# Mutations in a minibinder and their predicted effects on binding

The target was the protein annotated as "RNA signal recognition particle 4.5S RNA".

Target sequence: MDKYIDGFLLCVPKANLETYKKMATHAEGIWREHGALDYREGVADDIDGEGFASFSAAAGAREGEVVVFAWILYPSKEARNSINAKVMSDPRLAEMCCEGVFDVKRMCWGGFATLVGN

Starting binder sequence: GEEEKRQAIIRKVYGRFDVLEFLFLSVKRDFRNNPGLPKEDERYFEEVLGPKYKEIEKEMKKVKEKDIEELEKLLRMAKKVAKDTQELFVKLN

Computed backbone of the complex, before any changes:
Amino acid sequence: MDKYIDGFLLCVPKANLETYKKMATHAEGIWREHGALDYREGVADDIDGEGFASFSAAAGAREGEVVVFAWILYPSKEARNSINAKVMSDPRLAEMCCEGVFDVKRMCWGGFATLVGN
Amino acid sequence: GEEEKRQAIIRKVYGRFDVLEFLFLSVKRDFRNNPGLPKEDERYFEEVLGPKYKEIEKEMKKVKEKDIEELEKLLRMAKKVAKDTQELFVKLN
Repeated sequence: MDKYIDGFLLCVPKANLETYKKMATHAEGIWREHGALDYREGVADDIDGEGFASFSAAAGAREGEVVVFAWILYPSKEARNSINAKVMSDPRLAEMCCEGVFDVKRMCWGGFATLVGN
Repeated sequence: GEEEKRQAIIRKVYGRFDVLEFLFLSVKRDFRNNPGLPKEDERYFEEVLGPKYKEIEKEMKKVKEKDIEELEKLLRMAKKVAKDTQELFVKLN
């Protein structure tokens, strides 16, 4: 029916960004294999314009960290739930993980119903 | 060798813990946001999975100092708790 979105907002220490990219690239492959329609991760570049609320503040970024904004697109909410269960059970997900690349407890993650778009 | 084997297990432990942590926090959020979910499942999460997660989290702080036997035990614990947490996640959705 309507497509569905998982959204993520997290902070990665600058020193860990290359390692994070490798982990995220590995994760992208796994999500896509299990049926995700799209997988994107963007690193902050031009996010703290004056006059608008701060992405850095919303993410809780600390000195030395960069903000990552990411999303995964699914065919439906039901597919998102099924795909996430399969991905979380996939032994390959843990293969490239390294200690302390980012703090999972500080990551925002949640589902969004598509309001506009495909 | 032994040190190469030990380092390989350490990497698996970190990976499994990250997955476990993501699952655990996701289920915690599900209960917080959905008060109508079964109270027996919430009690199981809080009284069984919660303490096991906390024990693993504590052991993760010392992971680099563990020998192979200790690391294999920690890996088994993390895998088991992750599997149990994943099963609860699926049940609630």

All structures and binding changes described here were predicted by computation, and none was measured experimentally.

## Round 1: E21H and F22V

Introducing E21H and F22V into the starting design, the first template, lowered computed binding. In the binder's first helix, Glu21 had formed a salt bridge with target Lys105, and Phe22 had rested against target Met88, Met107 and Trp109. The variant could not be placed reliably on the target. Losing either the charge or the aromatic ring may have been responsible.

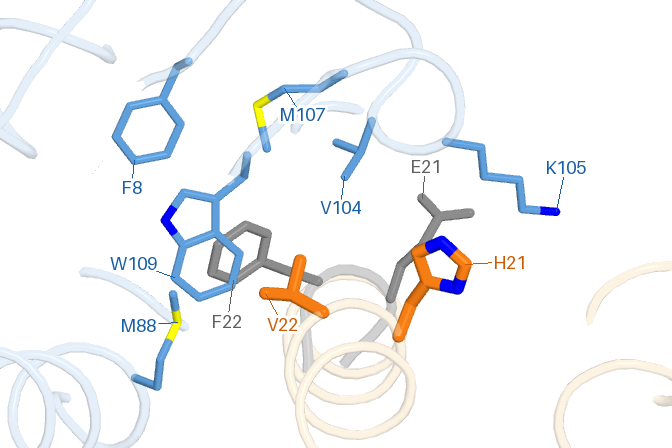
E21H and F22V near target Met88, Lys105, Met107 and Trp109, with old side chains gray, new ones orange and target residues blue. These views use one predicted model apiece and draw its polar contacts as dashes; some don't hold up in repeat predictions, and the text doesn't count them.

## Round 2: D18M

With D18M, computed binding went up. Asp18, in the first helix, had only grazed target Cys97 and Cys98, whereas methionine settled against target Met23, Phe102 and Val104. A flexible, nonpolar side chain probably suited this hydrophobic patch better than a short, charged one. Binder Lys64 also gained contact with target Glu99, and the variant became the template.

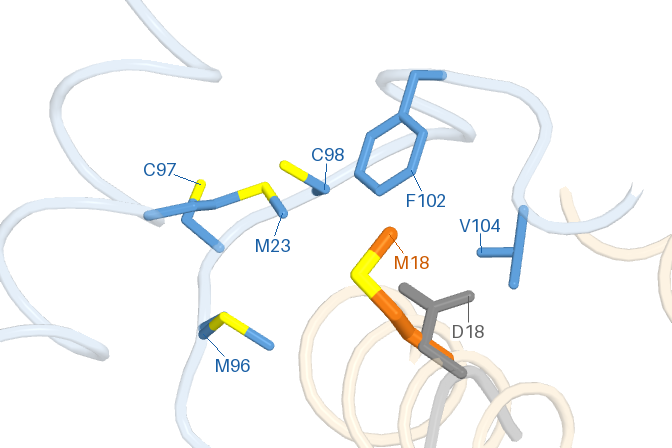
D18M with target Met23, Cys97, Cys98, Phe102 and Val104.

## Round 3: R29V

R29V sent computed binding sharply down. The first helix's Arg29 had lain against target Trp109 and hydrogen-bonded to its backbone, despite the like charge of target Arg80 nearby. Short, branched valine may have been a poor fit for this helical site, although no dependable model of the complex emerged.

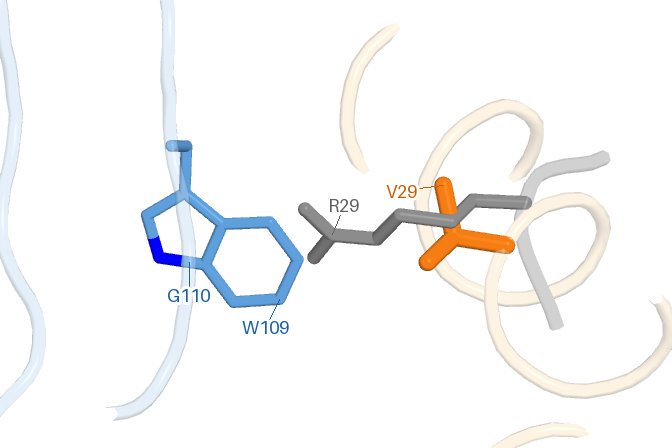
R29V with target Trp109 and Gly110.

## Round 4: R29Q

Computed binding held about steady with R29Q, and the template kept arginine. Glutamine only brushed target Trp109 and lost the backbone hydrogen bond, so that bond appeared dispensable here. Relief of repulsion from target Arg80 may have offset the loss.

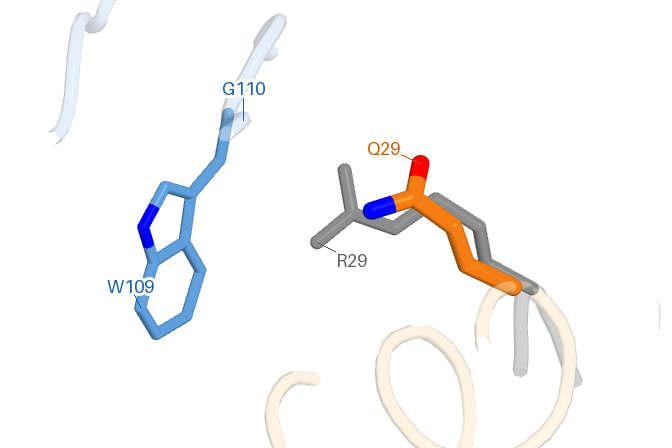
R29Q beside target Trp109 and Gly110.

## Round 5: S26V

S26V left computed binding essentially unchanged and was not retained. Serine and valine both leaned on target Trp109 from the first helix, suggesting that this contact did not need a hydroxyl group. Binder Arg29 was no longer close to target Arg80, without evident benefit.

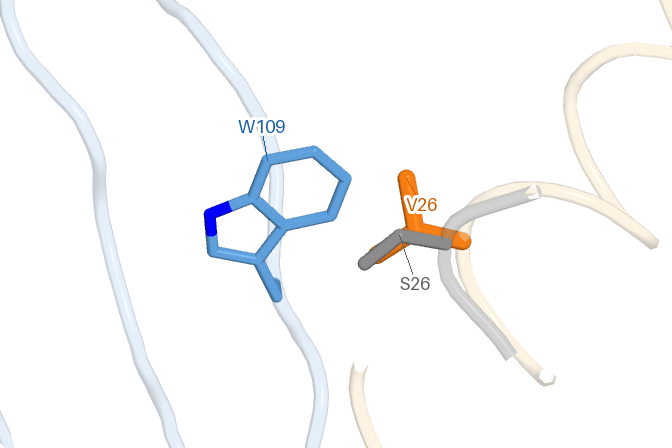
S26V beside target Trp109.

## Round 6: G15M and R29L

Together, G15M and R29L drove computed binding far down. Binder Gly15 had made only glancing contact with target Ala94 and Met96, and the variant's binding position was uncertain. Methionine may have crowded the first helix against the target, and leucine could not supply the polar interactions of binder Arg29, but this round did not separate their effects.

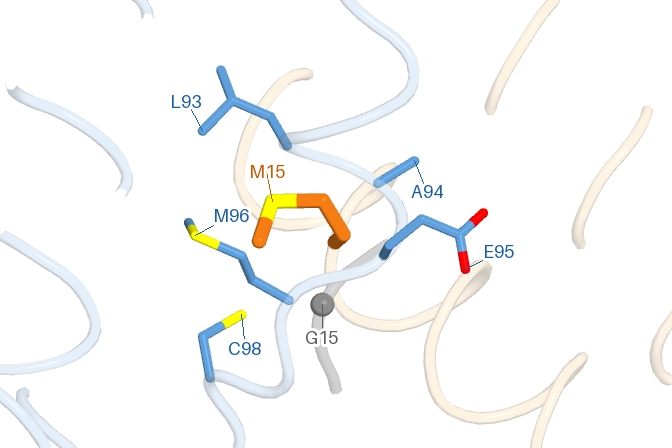
G15M with target Leu93, Ala94, Met96 and Cys98.

## Round 7: R16N and Q86N

The pair R16N and Q86N raised computed binding greatly, giving a new template. In the first helix, Asn16 touched target Ala94 more lightly than arginine had. In the third, Gln86 had hydrogen-bonded to target Ser89, while the shorter Asn86 bonded to the backbone of target Ala85.

Elsewhere, binder Tyr14 gained a hydrogen bond to target Glu99, binder Phe89 shifted from target Asn84 to Asn81, and binder Arg11 and Lys64 lost contacts. The shorter side chains may have let the helices seat better, although neither mutation could be credited alone.

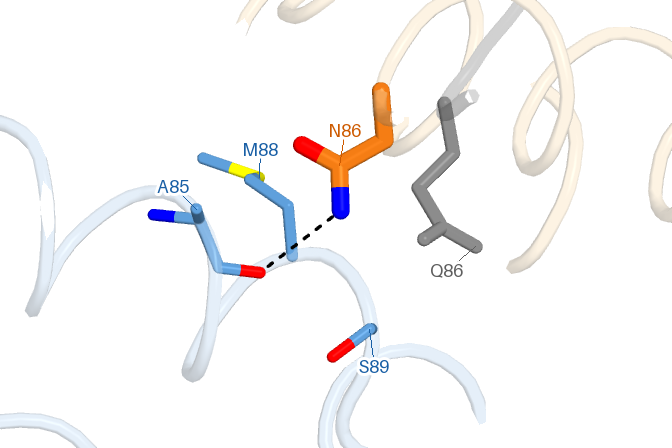
Q86N with target Ala85, Met88 and Ser89.

## Round 8: R29L

On its own, R29L brought computed binding down. Leucine scarcely reached target Trp109 and gave up the hydrogen bond to its backbone. Because glutamine had lost the same bond without penalty on the previous template, the position seemed to prefer a long, polar side chain.

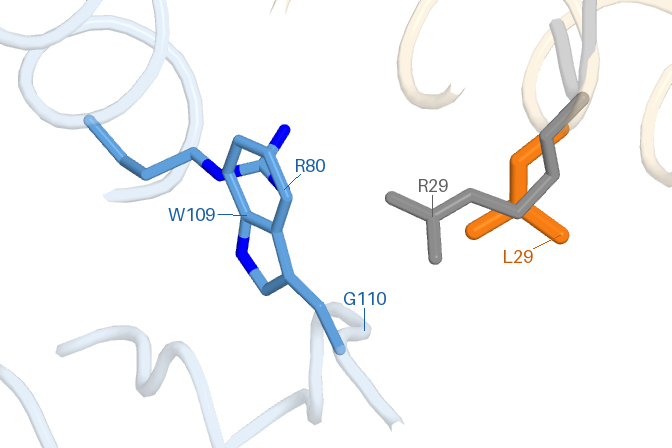
R29L with target Arg80, Trp109 and Gly110.

## Round 9: M18I and E57W

Computed binding fell when M18I was combined with E57W. Binder Ile18 met target Cys97 instead of reaching Met23 and Phe102. In the second helix, Trp57 could not replace glutamate's salt bridge to target Lys105, and binder Tyr53 lost its hydrogen bond to that lysine. Either the hydrophobic or the polar losses could have caused the decline.

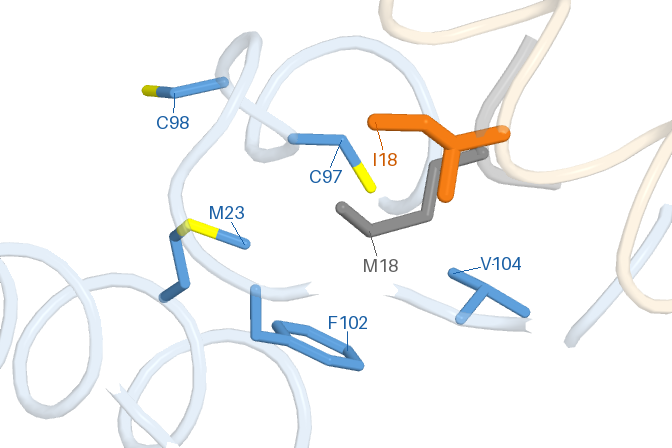
M18I with target Met23, Cys97 and Phe102.

## Round 10: V19W

V19W produced a large drop in computed binding. Valine had fitted against target Leu93 and Ala94 from the first helix. Tryptophan kept those contacts, reached target Met88 and hydrogen-bonded to the Leu93 backbone. However, binder Phe22 lost target Met88, binder Asn86 lost its bond to target Ala85, and binder Phe89 left target Asn81. The bulky ring apparently made its contacts at the expense of others.

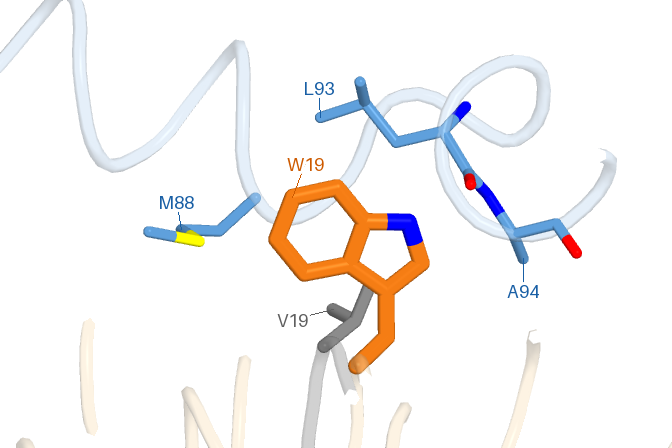
V19W with target Met88, Leu93 and Ala94.

## Round 11: G15T and R29T

With G15T and R29T, computed binding went down steeply. Binder Thr15 gained closer contact with target Ala94 and Met96, including a hydrogen bond to the Met96 backbone, but binder Thr29 made no lasting contact. Hydrogen bonds from binder Tyr14 to target Glu99 and from binder Tyr53 to target Lys105 also disappeared. Threonine is branched like valine, so the result resembled R29V, although G15T may have contributed.

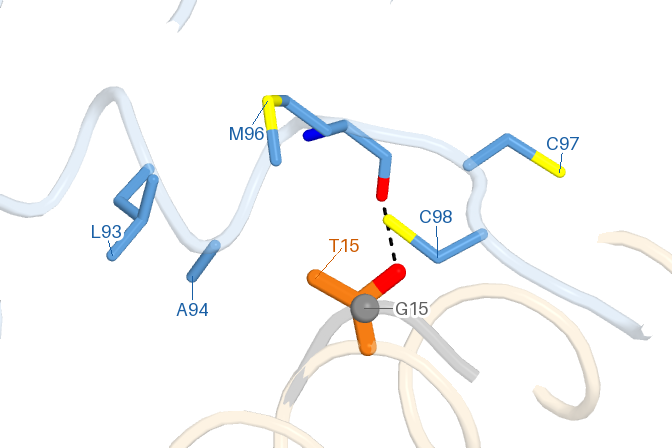
G15T with target Ala94, Met96 and Cys97.

## Round 12: E57K

The charge reversal E57K reduced computed binding. It replaced the second helix's salt bridge to target Lys105 with a like charge. Binder Glu21 also lost its salt bridge to that lysine, and binder Tyr53 its hydrogen bond, suggesting that repulsion unsettled the surrounding polar network.

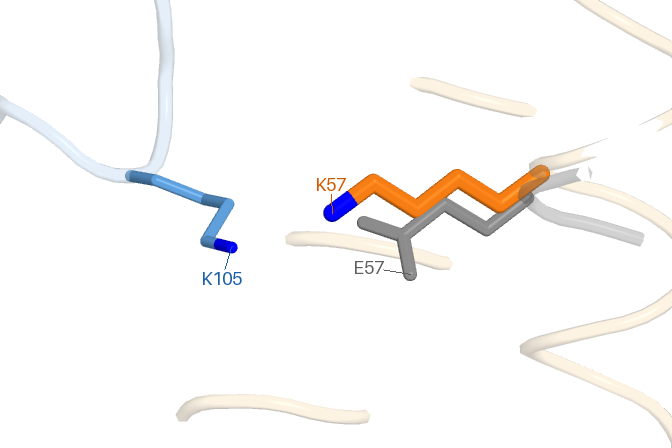
E57K beside target Lys105.

## Round 13: F89K

Computed binding rose with F89K, and this variant became the template. In the third helix, Phe89 had rested on target Asn81 and Ala85, whereas lysine only skimmed target Trp109. Those contacts did not explain the gain, which may have been indirect. Binder Arg29 settled against target Trp109 and away from target Arg80, and binder Tyr14 met target Cys98, although binder Tyr53 lost its bond to target Lys105.

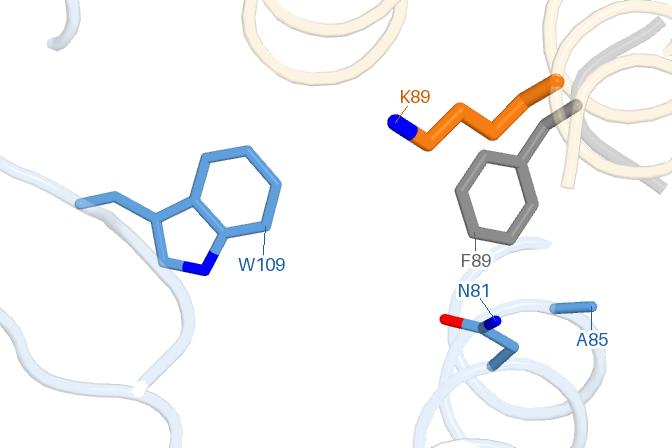
F89K with target Asn81, Ala85 and Trp109.

## Round 14: L23F

L23F pushed computed binding far down. Both side chains contacted target Met88 from the first helix. Binder Arg29 returned to the vicinity of target Arg80, and binder Asn86 gained a hydrogen bond to target Ser89. The larger, rigid ring may have fitted poorly, but the contacts did not account for so large a loss.

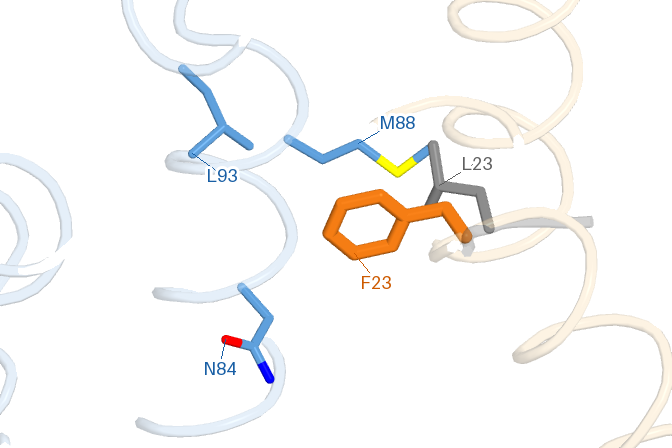
L23F with target Asn84, Met88 and Leu93.

## Round 15: V19L

After V19L, computed binding stayed about level, so the template kept valine. Leucine exchanged contact with target Leu93 for Met88, and binder Val90 gained contact with target Ala85. The position seemed to accept a modest aliphatic enlargement, in contrast to the bulk of tryptophan.

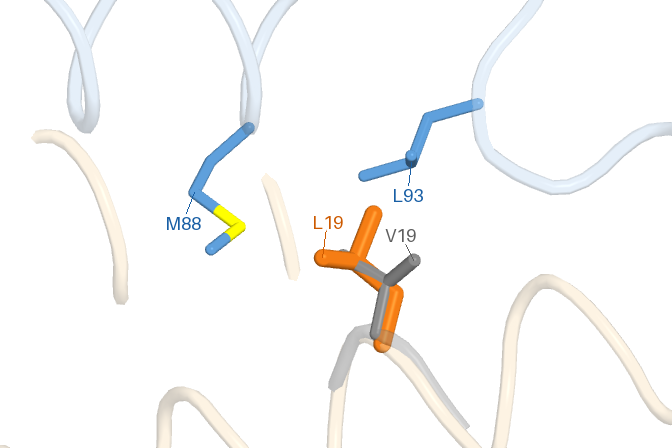
V19L with target Met88 and Leu93.

## Round 16: R11F and E57R

Combining R11F with E57R lowered computed binding substantially, and no reliable bound arrangement was found. Arg11, in the first helix, had hardly engaged target Ala94 and Cys97, while binder Glu57 had paired with target Lys105. Arginine probably repelled that lysine, as inferred for E57K, but the share due to R11F remained unknown.

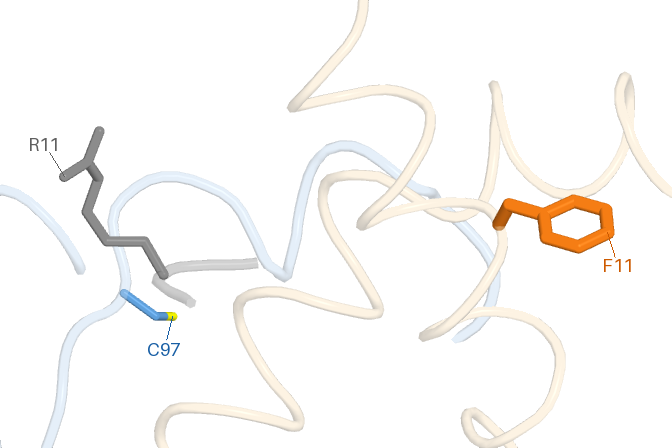
R11F near target Cys97, with the variant superimposed on the template's pose.

## The resulting design and what the predictions favored

The best design was the template from round 13, carrying R16N, D18M, Q86N and F89K. Its computed binding was far above that of the starting design, and its interface was modelled with confidence.

Final binder sequence: GEEEKRQAIIRKVYGNFMVLEFLFLSVKRDFRNNPGLPKEDERYFEEVLGPKYKEIEKEMKKVKEKDIEELEKLLRMAKKVAKDTNELKVKLN

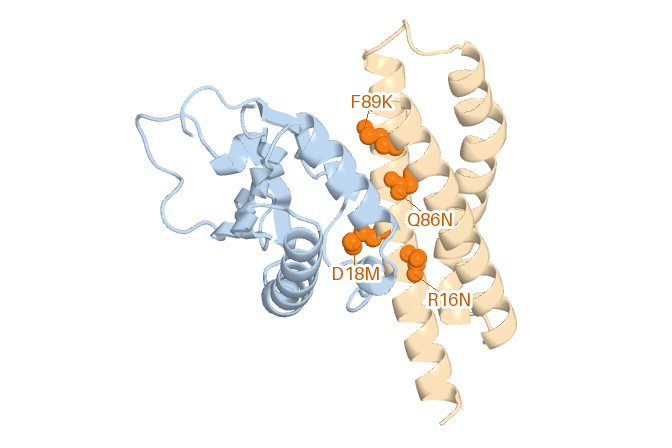
The whole final complex, with the target pale blue, the binder pale orange and side chains that differ from the start as orange spheres.

The predictions favored a first helix with a hydrophobic face of well-matched side chains. Flexible Met18 reached target Met23 and Phe102, and aromatic Phe22 covered target Met88, Met107 and Trp109, although it was never mutated alone. Valine or leucine at binder position 19 and leucine at 23 suited the surface around target Met88 and Leu93, while serine or valine served at 26.

Around this face, the predictions favored acidic binder residues at 21 and 57 for target Lys105, and a long, polar arginine or glutamine at 29 beside target Trp109. Asparagines at binder positions 16 and 86 were favored as a pair, the latter bonding to the backbone of target Ala85, and lysine was preferred to phenylalanine at 89.

The binder changes to avoid, by these predictions, were bulky aromatics at 19 or 23, a positive charge at 57, and nonpolar or short, branched residues at 29. Enlarging Gly15 remained suspect but unresolved, because it was tried only alongside mutations at 29.